A proline on a helical stretch of the target gives this site its landmark. With its side chain looped back onto its own backbone, it presents a small, rigid, nonpolar ring for a binder to surround. The target is a bacterial tungsten formylmethanofuran dehydrogenase, and the sequence used may be just one domain of it.

Target sequence: MAKIIIDQERCKGCELCIPACPKHIIIMSENFNKKGYYPAEQINPEECTGCAFCALTCPDVAIEVYK

The binder is an antibody Fv, made of the variable domains of a heavy chain (HC) and a light chain (LC).

Starting design: VH: QVQLVQSGAEVKKPGSSVKVSCKASGGSLSFSLVSWVRQAPGQGLEWMGWIIPIIGKPNYAQKFQGRVIITADESSNTAYMELNSLKSEDTAVYYCAKYRYRHDPSGPHGGSRPLPIWGQGTMVTVSS VL: DIVLTQTPLSLPVSLGDQASISCRSSQSLLYSYGRNRLHWYLQKPGQSPKLLIYKASNRASGVPDRFSGSGSGTDFTLKISRVEAEDLGVYFCSQDLNYTQFTFGAGTKLELK

This is the structural model for those sequences.
Amino acid sequence: MAKIIIDQERCKGCELCIPACPKHIIIMSENFNKKGYYPAEQINPEECTGCAFCALTCPDVAIEVYK
Amino acid sequence: QVQLVQSGAEVKKPGSSVKVSCKASGGSLSFSLVSWVRQAPGQGLEWMGWIIPIIGKPNYAQKFQGRVIITADESSNTAYMELNSLKSEDTAVYYCAKYRYRHDPSGPHGGSRPLPIWGQGTMVTVSS
Amino acid sequence: DIVLTQTPLSLPVSLGDQASISCRSSQSLLYSYGRNRLHWYLQKPGQSPKLLIYKASNRASGVPDRFSGSGSGTDFTLKISRVEAEDLGVYFCSQDLNYTQFTFGAGTKLELK
């Protein structure tokens, strides 16, 4: 079962992971992290395939992918 | 500050192909979404597809599926659009446009962004 | 497919007039907290399109405050409070709700009477 973990405090809210996800299961949080950014979060994690495109595009290296 | 400079105008015969380049300066394309949009003379804007260069996998508008090839070369900071099996109705100005995804202090946006940065356009004329 | 219908297709004005352009979407463009994935562009003769308004009501950098966007869901309006000569051209609305489809309205030509 595929899983991602987004480090909420490393994410600076660039949003590129959203179009990068072929399942379209990444959104931006409505809440600031401690640095004043809106971090990404995964919805519907059961749909994740572990393709790692989100992690590949992340300029903040905030996303880890587990298969 | 980021500029997109496109290749020059082309005149093509029906049945041939065209490949338009879009070179970025003042910033990298790698962490961007690059779209291709065309405009026939006197007509509106028509989206053709997009690519995220660091992934290298394009997404195409259904109308162009099978005829368009969108690619990117990160080492030259250039995106490409190739349109095959040209017809007279493919006569248009072809634009590249992009958004570099980054934090926007105006609040959460949910992904795709409008295209604030456009190339100058490339006229492609298809005639016998 | 999400269809955007602009009205009017041609809008003759005198300089100094208020102008109002409509964009109607076949589906709601509403996103969280009342935000909408609807954008406006101006294309002046011989130029590339220029972003004016993003997310229905936010002016892009360098856009004068005589331009305003409003609306939500399916019905959106671009207003120009006092038309100037540099405002003449074709206005397009666009949406990006669907990642496999990015659509434009047919355009509204703002022109002198």

Residues are numbered sequentially along each chain, not by an antibody convention. Binder residues carry HC or LC, and all others belong to the target. Every structure and binding effect here is computed, not measured.

The proline is P19. In the starting design, HC L33, HC W50, HC I52, HC Y101 and LC Y99 gather around it. HC F31, HC I54 and HC I55 cover a neighboring surface around T57, while the backbone of CDR-H3 hydrogen-bonds to E15. Each mutant is made from the best design so far and compared with it.

The first mutant combines HC S32P with HC H103L and is a poorer predicted binder. HC S32 only grazes L16, and HC H103 rests against Y37. The mutant has no reliable pose, so its contacts are unknown. Proline restricts the backbone and leucine removes a polar ring, but the two effects cannot be separated. Both mutations are dropped.

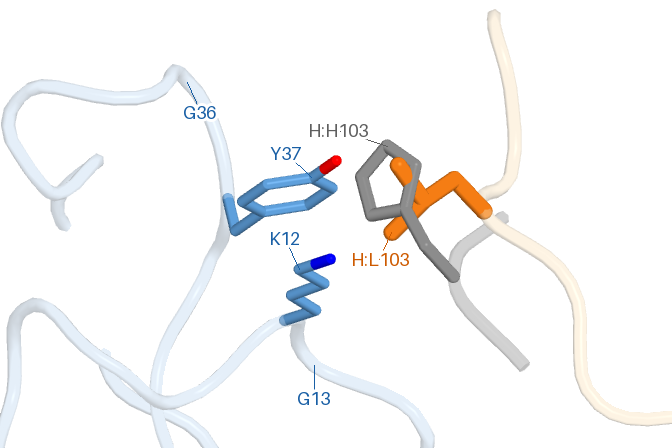
HC H103L, overlaid on the earlier pose near K12, G13, G36 and Y37, with the old side chain gray, the new one orange and target residues blue. The close-ups each come from a single predicted structure, whose polar contacts are dashed; the text follows the consensus of the predictions, so the two can differ.

With HC Y101I, computed binding goes down sharply. This CDR-H3 tyrosine lies across C14, E15, L16 and P19, and without it the complex cannot be placed with confidence. Isoleucine is hydrophobic but short and branched, so it probably cannot cover the same stretch. The tyrosine stays.

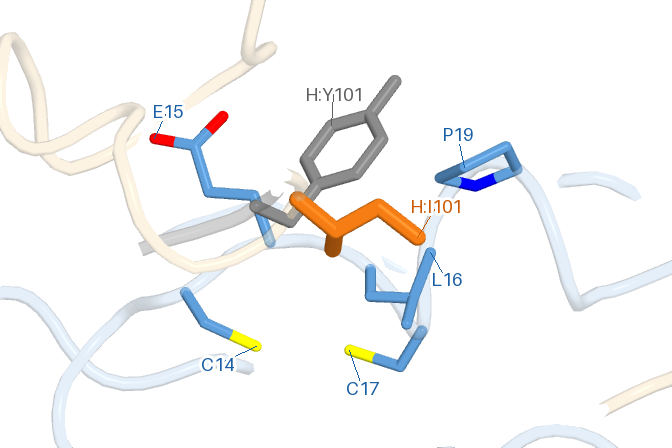
HC Y101I, overlaid on the earlier pose beside target residues C14 to C17 and P19.

HC Y101F makes a poorer predicted binder, again with an uncertain pose, and is set aside. Phenylalanine keeps the ring and lacks only the hydroxyl. The smaller loss compared with isoleucine suggests that the ring helps and that its polar tip adds something, although the starting contacts show no hydrogen bond from that tip.

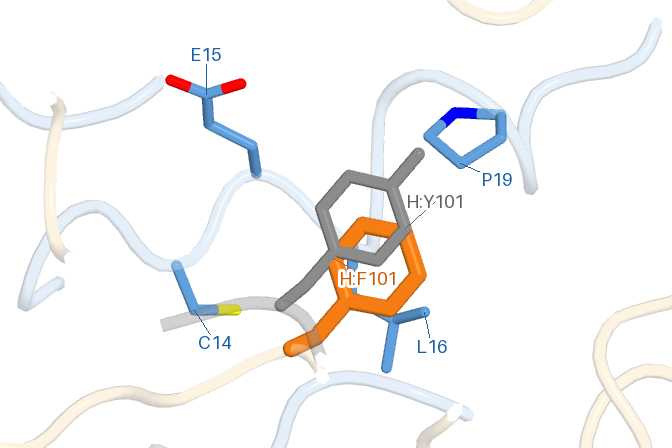
HC Y101F near C14, E15, L16 and P19 of the target.

Computed binding goes up with HC F31H, in CDR-H1. The phenylalanine touches L16, T57 and P59. Histidine keeps T57 and P59 and adds a hydrogen bond to the T57 backbone, which a phenyl ring cannot make. A backbone group exposed at the end of a helix is a natural partner for a polar ring.

The pose also shifts. LC R37 gains a salt bridge with E15, HC S112 bonds to the G13 backbone and LC Y33 reaches S29, while HC I52 leaves L16 and HC Y101 leaves L16 and P19. The gain may therefore reflect the new seating as well as the local bond. This mutant becomes the best design so far.

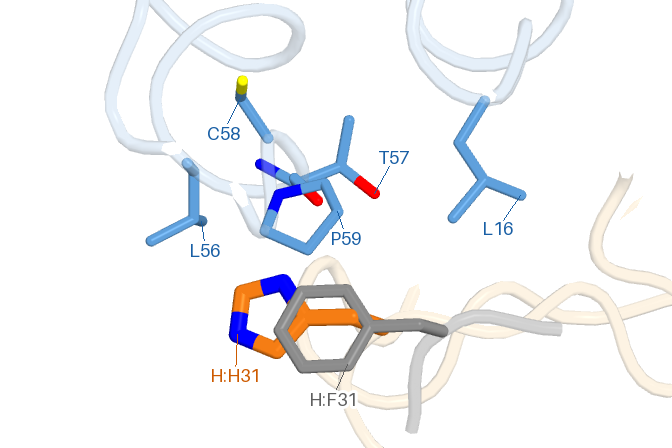
HC F31H beside L16 and target residues L56 to P59.

Next comes HC I52V, a poorer predicted binder. In CDR-H2, the isoleucine fits against P19 and A20. Valine, one carbon shorter, loses both and only brushes T57. Elsewhere, HC Y101 loses E15, HC H103 loses Y37 and the HC S112 bond to G13 disappears. The isoleucine, whose reach seems to steady the wider interface, is retained.

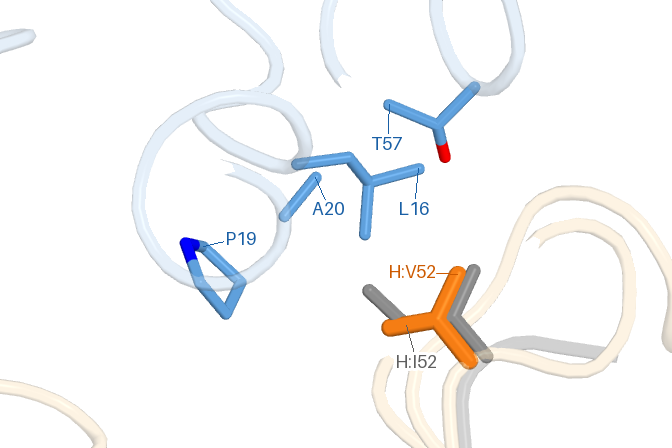
HC I52V with target residues L16, P19, A20 and T57.

Pairing HC Y101G with LC Y31R sends computed binding far down. HC Y101 had covered C14 and E15, while LC Y31, in CDR-L1, had lain against I27 and M28 and bonded to the M28 backbone. No trustworthy pose remains. One ring is deleted and another gives way to a flexible, charged chain, so either could be responsible. Neither mutation is kept.

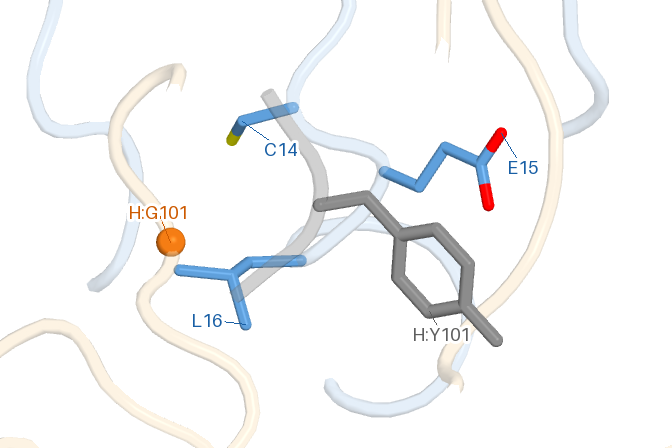
HC Y101G, overlaid on the earlier pose near C14, E15 and L16.

HC I52A is a much poorer predicted binder, with no dependable pose, and is discarded. A lone methyl group presumably leaves a gap over P19 and A20. Isoleucine, valine and alanine now form an orderly series: the more side chain is removed, the larger the predicted loss.

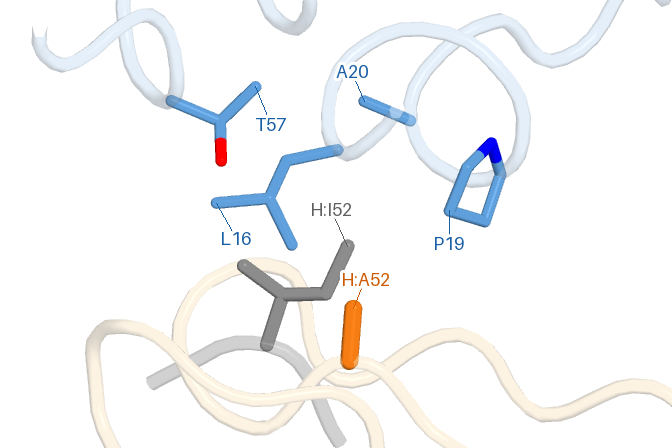
HC I52A with target residues L16, P19, A20 and T57.

HC Y101W leaves computed binding about the same. The indole lies against P59 instead of C14 and E15. Meanwhile HC I52 regains L16, HC H103 touches K12, and HC S112 moves its hydrogen bond from the backbone of G13 to that of C14. Like tyrosine, tryptophan is a large aromatic with a polar group, which may explain why it serves where phenylalanine and isoleucine fell short, though those were tested in the starting design. With nothing gained, tyrosine remains.

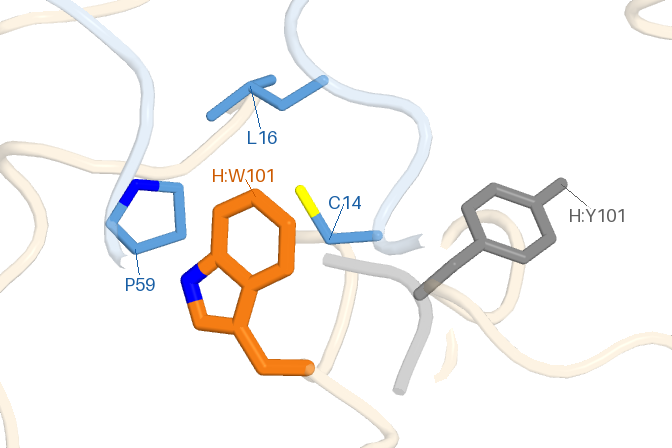
HC Y101W near C14, L16 and P59, with the earlier binder overlaid on the new pose.

Together, HC I55Y and HC H103F give a far poorer predicted binder. HC I55 had nestled among A20, F53 and T57, and HC H103 had met Y37. The mutant's placement is unresolved. Tyrosine may be too bulky for the isoleucine's niche, or the histidine's polarity may be missed. Both mutants that replace HC H103 lose ground, but each carries another mutation. The pair is dropped.

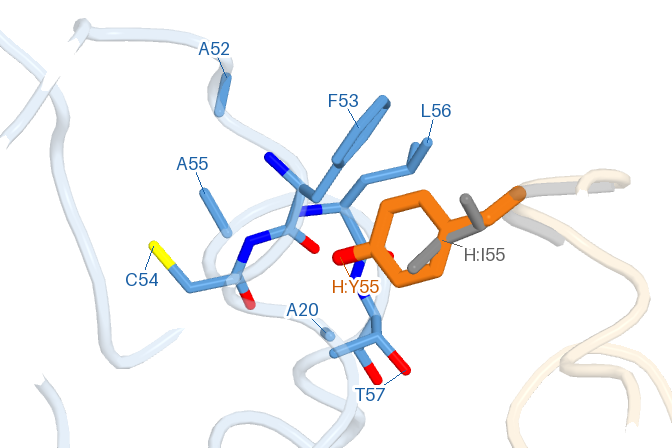
HC I55Y, overlaid on the earlier pose near A20 and target residues A52 to T57.

The combination of HC H31F and LC Y31K brings computed binding down steeply. The restored phenylalanine touches T57 but loses the backbone bond and P59. The lysine makes no lasting contact, giving up the tyrosine's hold on I27 and M28. HC Y101 does regain L16. The earlier gain from histidine suggests that reversing it explains part of the drop, and the lysine may add to it. Neither is carried forward.

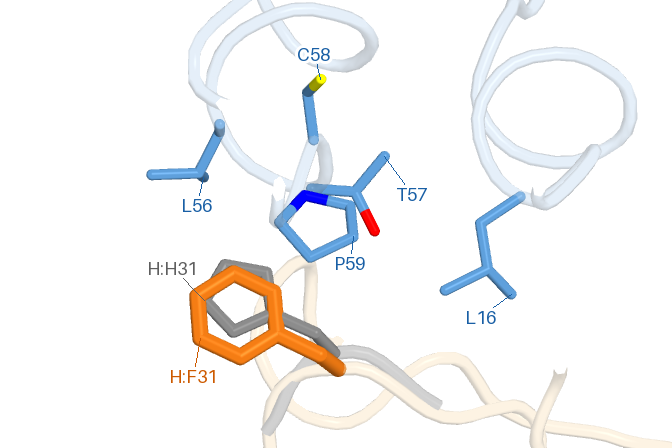
HC H31F beside L16 and target residues L56 to P59.

HC K57L yields a better predicted binder. This CDR-H2 lysine has no stable partner on the target, whereas leucine settles against A20. The likely benefit is that a nonpolar side chain extends the hydrophobic patch begun by HC I52 and HC I55, on a surface that offers little to a charge. The leucine joins HC H31 in the best design so far.

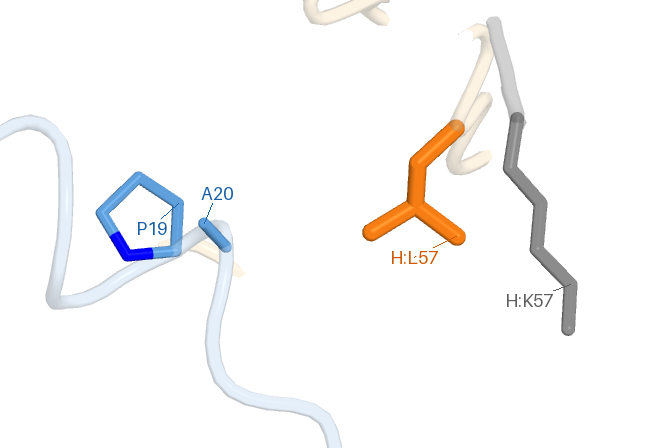
HC K57L near P19 and A20 of the target.

Computed binding is essentially unchanged by HC P108T. Although this CDR-H3 proline touched M28 and Y38 at the start, it has no persistent contact in the current pose, and threonine merely skims G36. Little seems to be at stake here, and the proline stays.

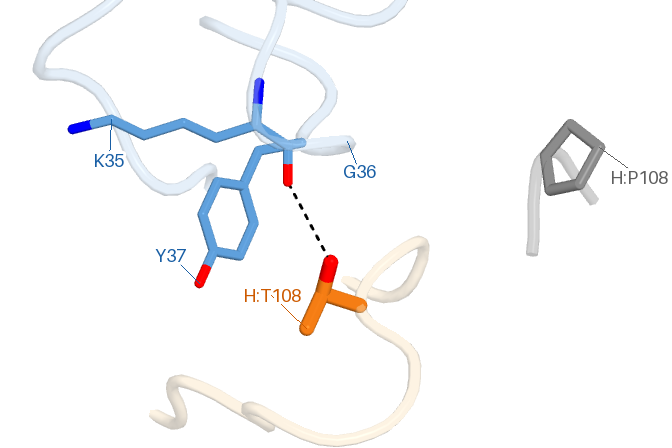
HC P108T near K35, G36 and Y37, with the earlier binder overlaid on the new pose.

With HC D104Y, predicted binding holds roughly level. The aspartate does not engage the target, and tyrosine makes only glancing contact with Y37. HC I52 gains L16 and HC S112 bonds to the C14 backbone, but HC R100 loses L16, and HC Y101 loses E15 and a backbone-to-backbone hydrogen bond with C14. These exchanges may cancel out. The mutation is not adopted.

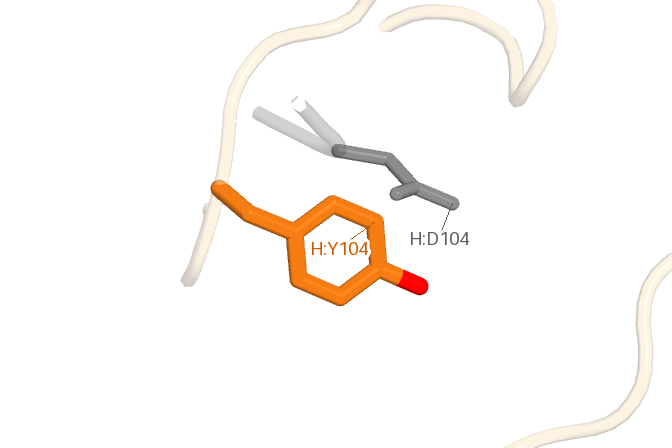
HC D104Y, with the earlier binder overlaid on the new pose and no target residue close enough to draw.

Introducing HC G56S with HC G111A makes computed binding go up. The contacts do not explain it: HC position 56 stays clear of the target before and after, and the alanine loses the glycine's faint touch on Y38. Replacing glycines can stiffen loops in a useful shape, but that is conjecture, and neither mutation can be credited alone. Both enter the best design so far.

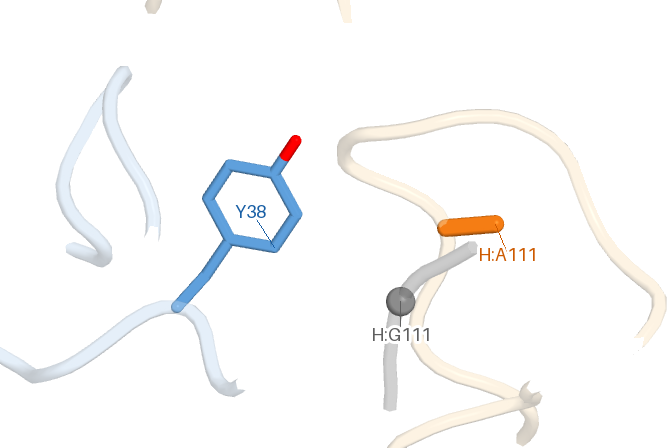
HC G111A near Y38 of the target.

HC H109Y produces a poorer predicted binder. The CDR-H3 histidine, now resting on F32, is replaced by a ring that lies along G36, Y37 and Y38. Touching more residues need not mean fitting better, and the F32 contact or the loop shape that goes with it may be worth more. Histidine is kept.

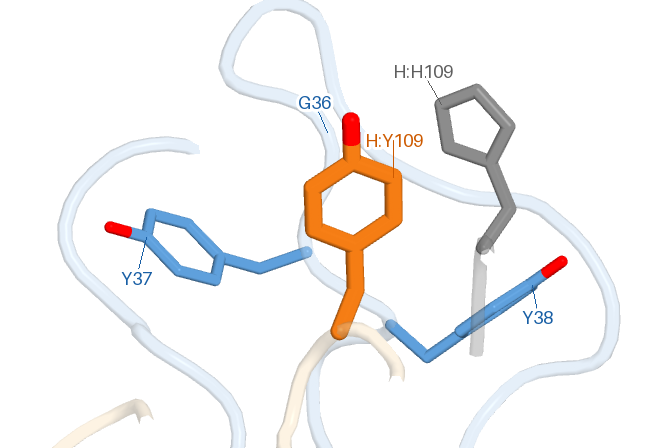
HC H109Y beside G36, Y37 and Y38, with the earlier binder overlaid on the new pose.

When HC L57W accompanies HC Y101G, computed binding goes down. Tryptophan keeps the leucine's contact with F53 but trades A20 for P22. Glycine loses the tyrosine's contacts with C14 and E15, including the backbone bond to C14. HC R102 newly touches P59 and bonds to its backbone, and HC S112 meets C14, evidently without making up the difference. The earlier results at HC position 101 make glycine a plausible cause, but the tryptophan's effect is not isolated. Both are dropped.

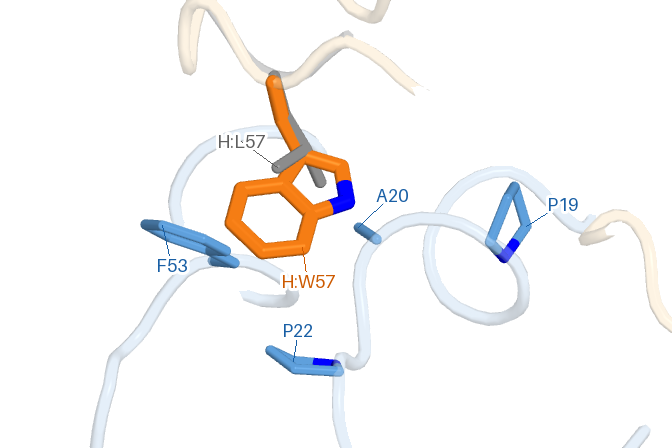
HC L57W with target residues P19, A20, P22 and F53.

HC G110S is a poorer predicted binder. The glycine lightly touches Y38, and the serine just reaches E15. The larger changes lie elsewhere: HC Y101 gives up E15 and its C14 backbone bond for P59 and a hydrogen bond to D60, HC S112 meets C14, and LC Y33 loses I27. Glycine may permit a CDR-H3 shape that serine disturbs, and it stays in place.

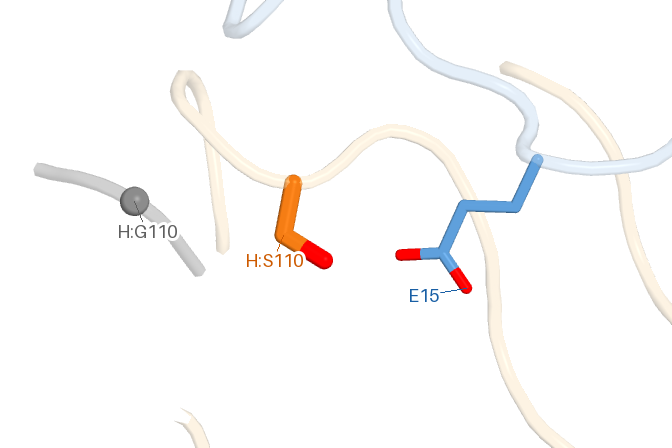
HC G110S near E15, with the earlier binder overlaid on the new pose.

The best design overall carries HC F31H, HC G56S, HC K57L and HC G111A. It is a far better predicted binder than the start, and its interface is modelled with confidence.

Final design: VH: QVQLVQSGAEVKKPGSSVKVSCKASGGSLSHSLVSWVRQAPGQGLEWMGWIIPIISLPNYAQKFQGRVIITADESSNTAYMELNSLKSEDTAVYYCAKYRYRHDPSGPHGASRPLPIWGQGTMVTVSS VL: DIVLTQTPLSLPVSLGDQASISCRSSQSLLYSYGRNRLHWYLQKPGQSPKLLIYKASNRASGVPDRFSGSGSGTDFTLKISRVEAEDLGVYFCSQDLNYTQFTFGAGTKLELK

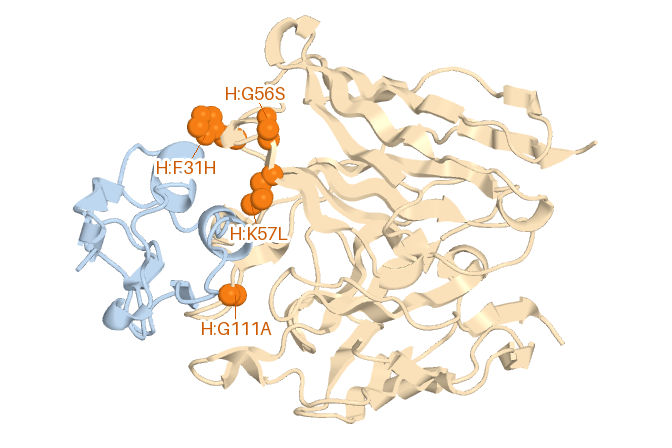
The final complex, with the target pale blue, the binder pale orange and the side chains that differ from the start as orange spheres.

For this target, the predictions favor close hydrophobic cover of P19, A20 and F53. HC L33, HC W50 and LC Y99 surround the proline, HC I52 needs its full length, and HC I55 and a leucine at HC position 57 extend the patch. Beside it, they favor a polar ring at HC position 31 that can bond to the T57 backbone. HC position 101 does best with a large aromatic bearing a polar group, with tyrosine lying along C14 and E15.

The light chain supplies much of the polar interface. In the final model, LC R37 and LC K55 form salt bridges with E15, and LC Y99 hydrogen-bonds to it. LC Y31, LC Y33 and LC R35 hold the stretch from I27 to E30. Of these light-chain positions only LC Y31 was mutated, so their importance rests mainly on the modelled contacts.

The predictions argue against shortening HC I52, removing the ring or hydroxyl of HC Y101, putting tyrosine at HC position 109 or putting serine at HC position 110. Positive charge at LC position 31, tyrosine at HC position 55 and nonpolar replacements for HC H103 are also suspect, though tested only in pairs. HC S56 and HC A111 are favored together, for reasons the contacts leave open.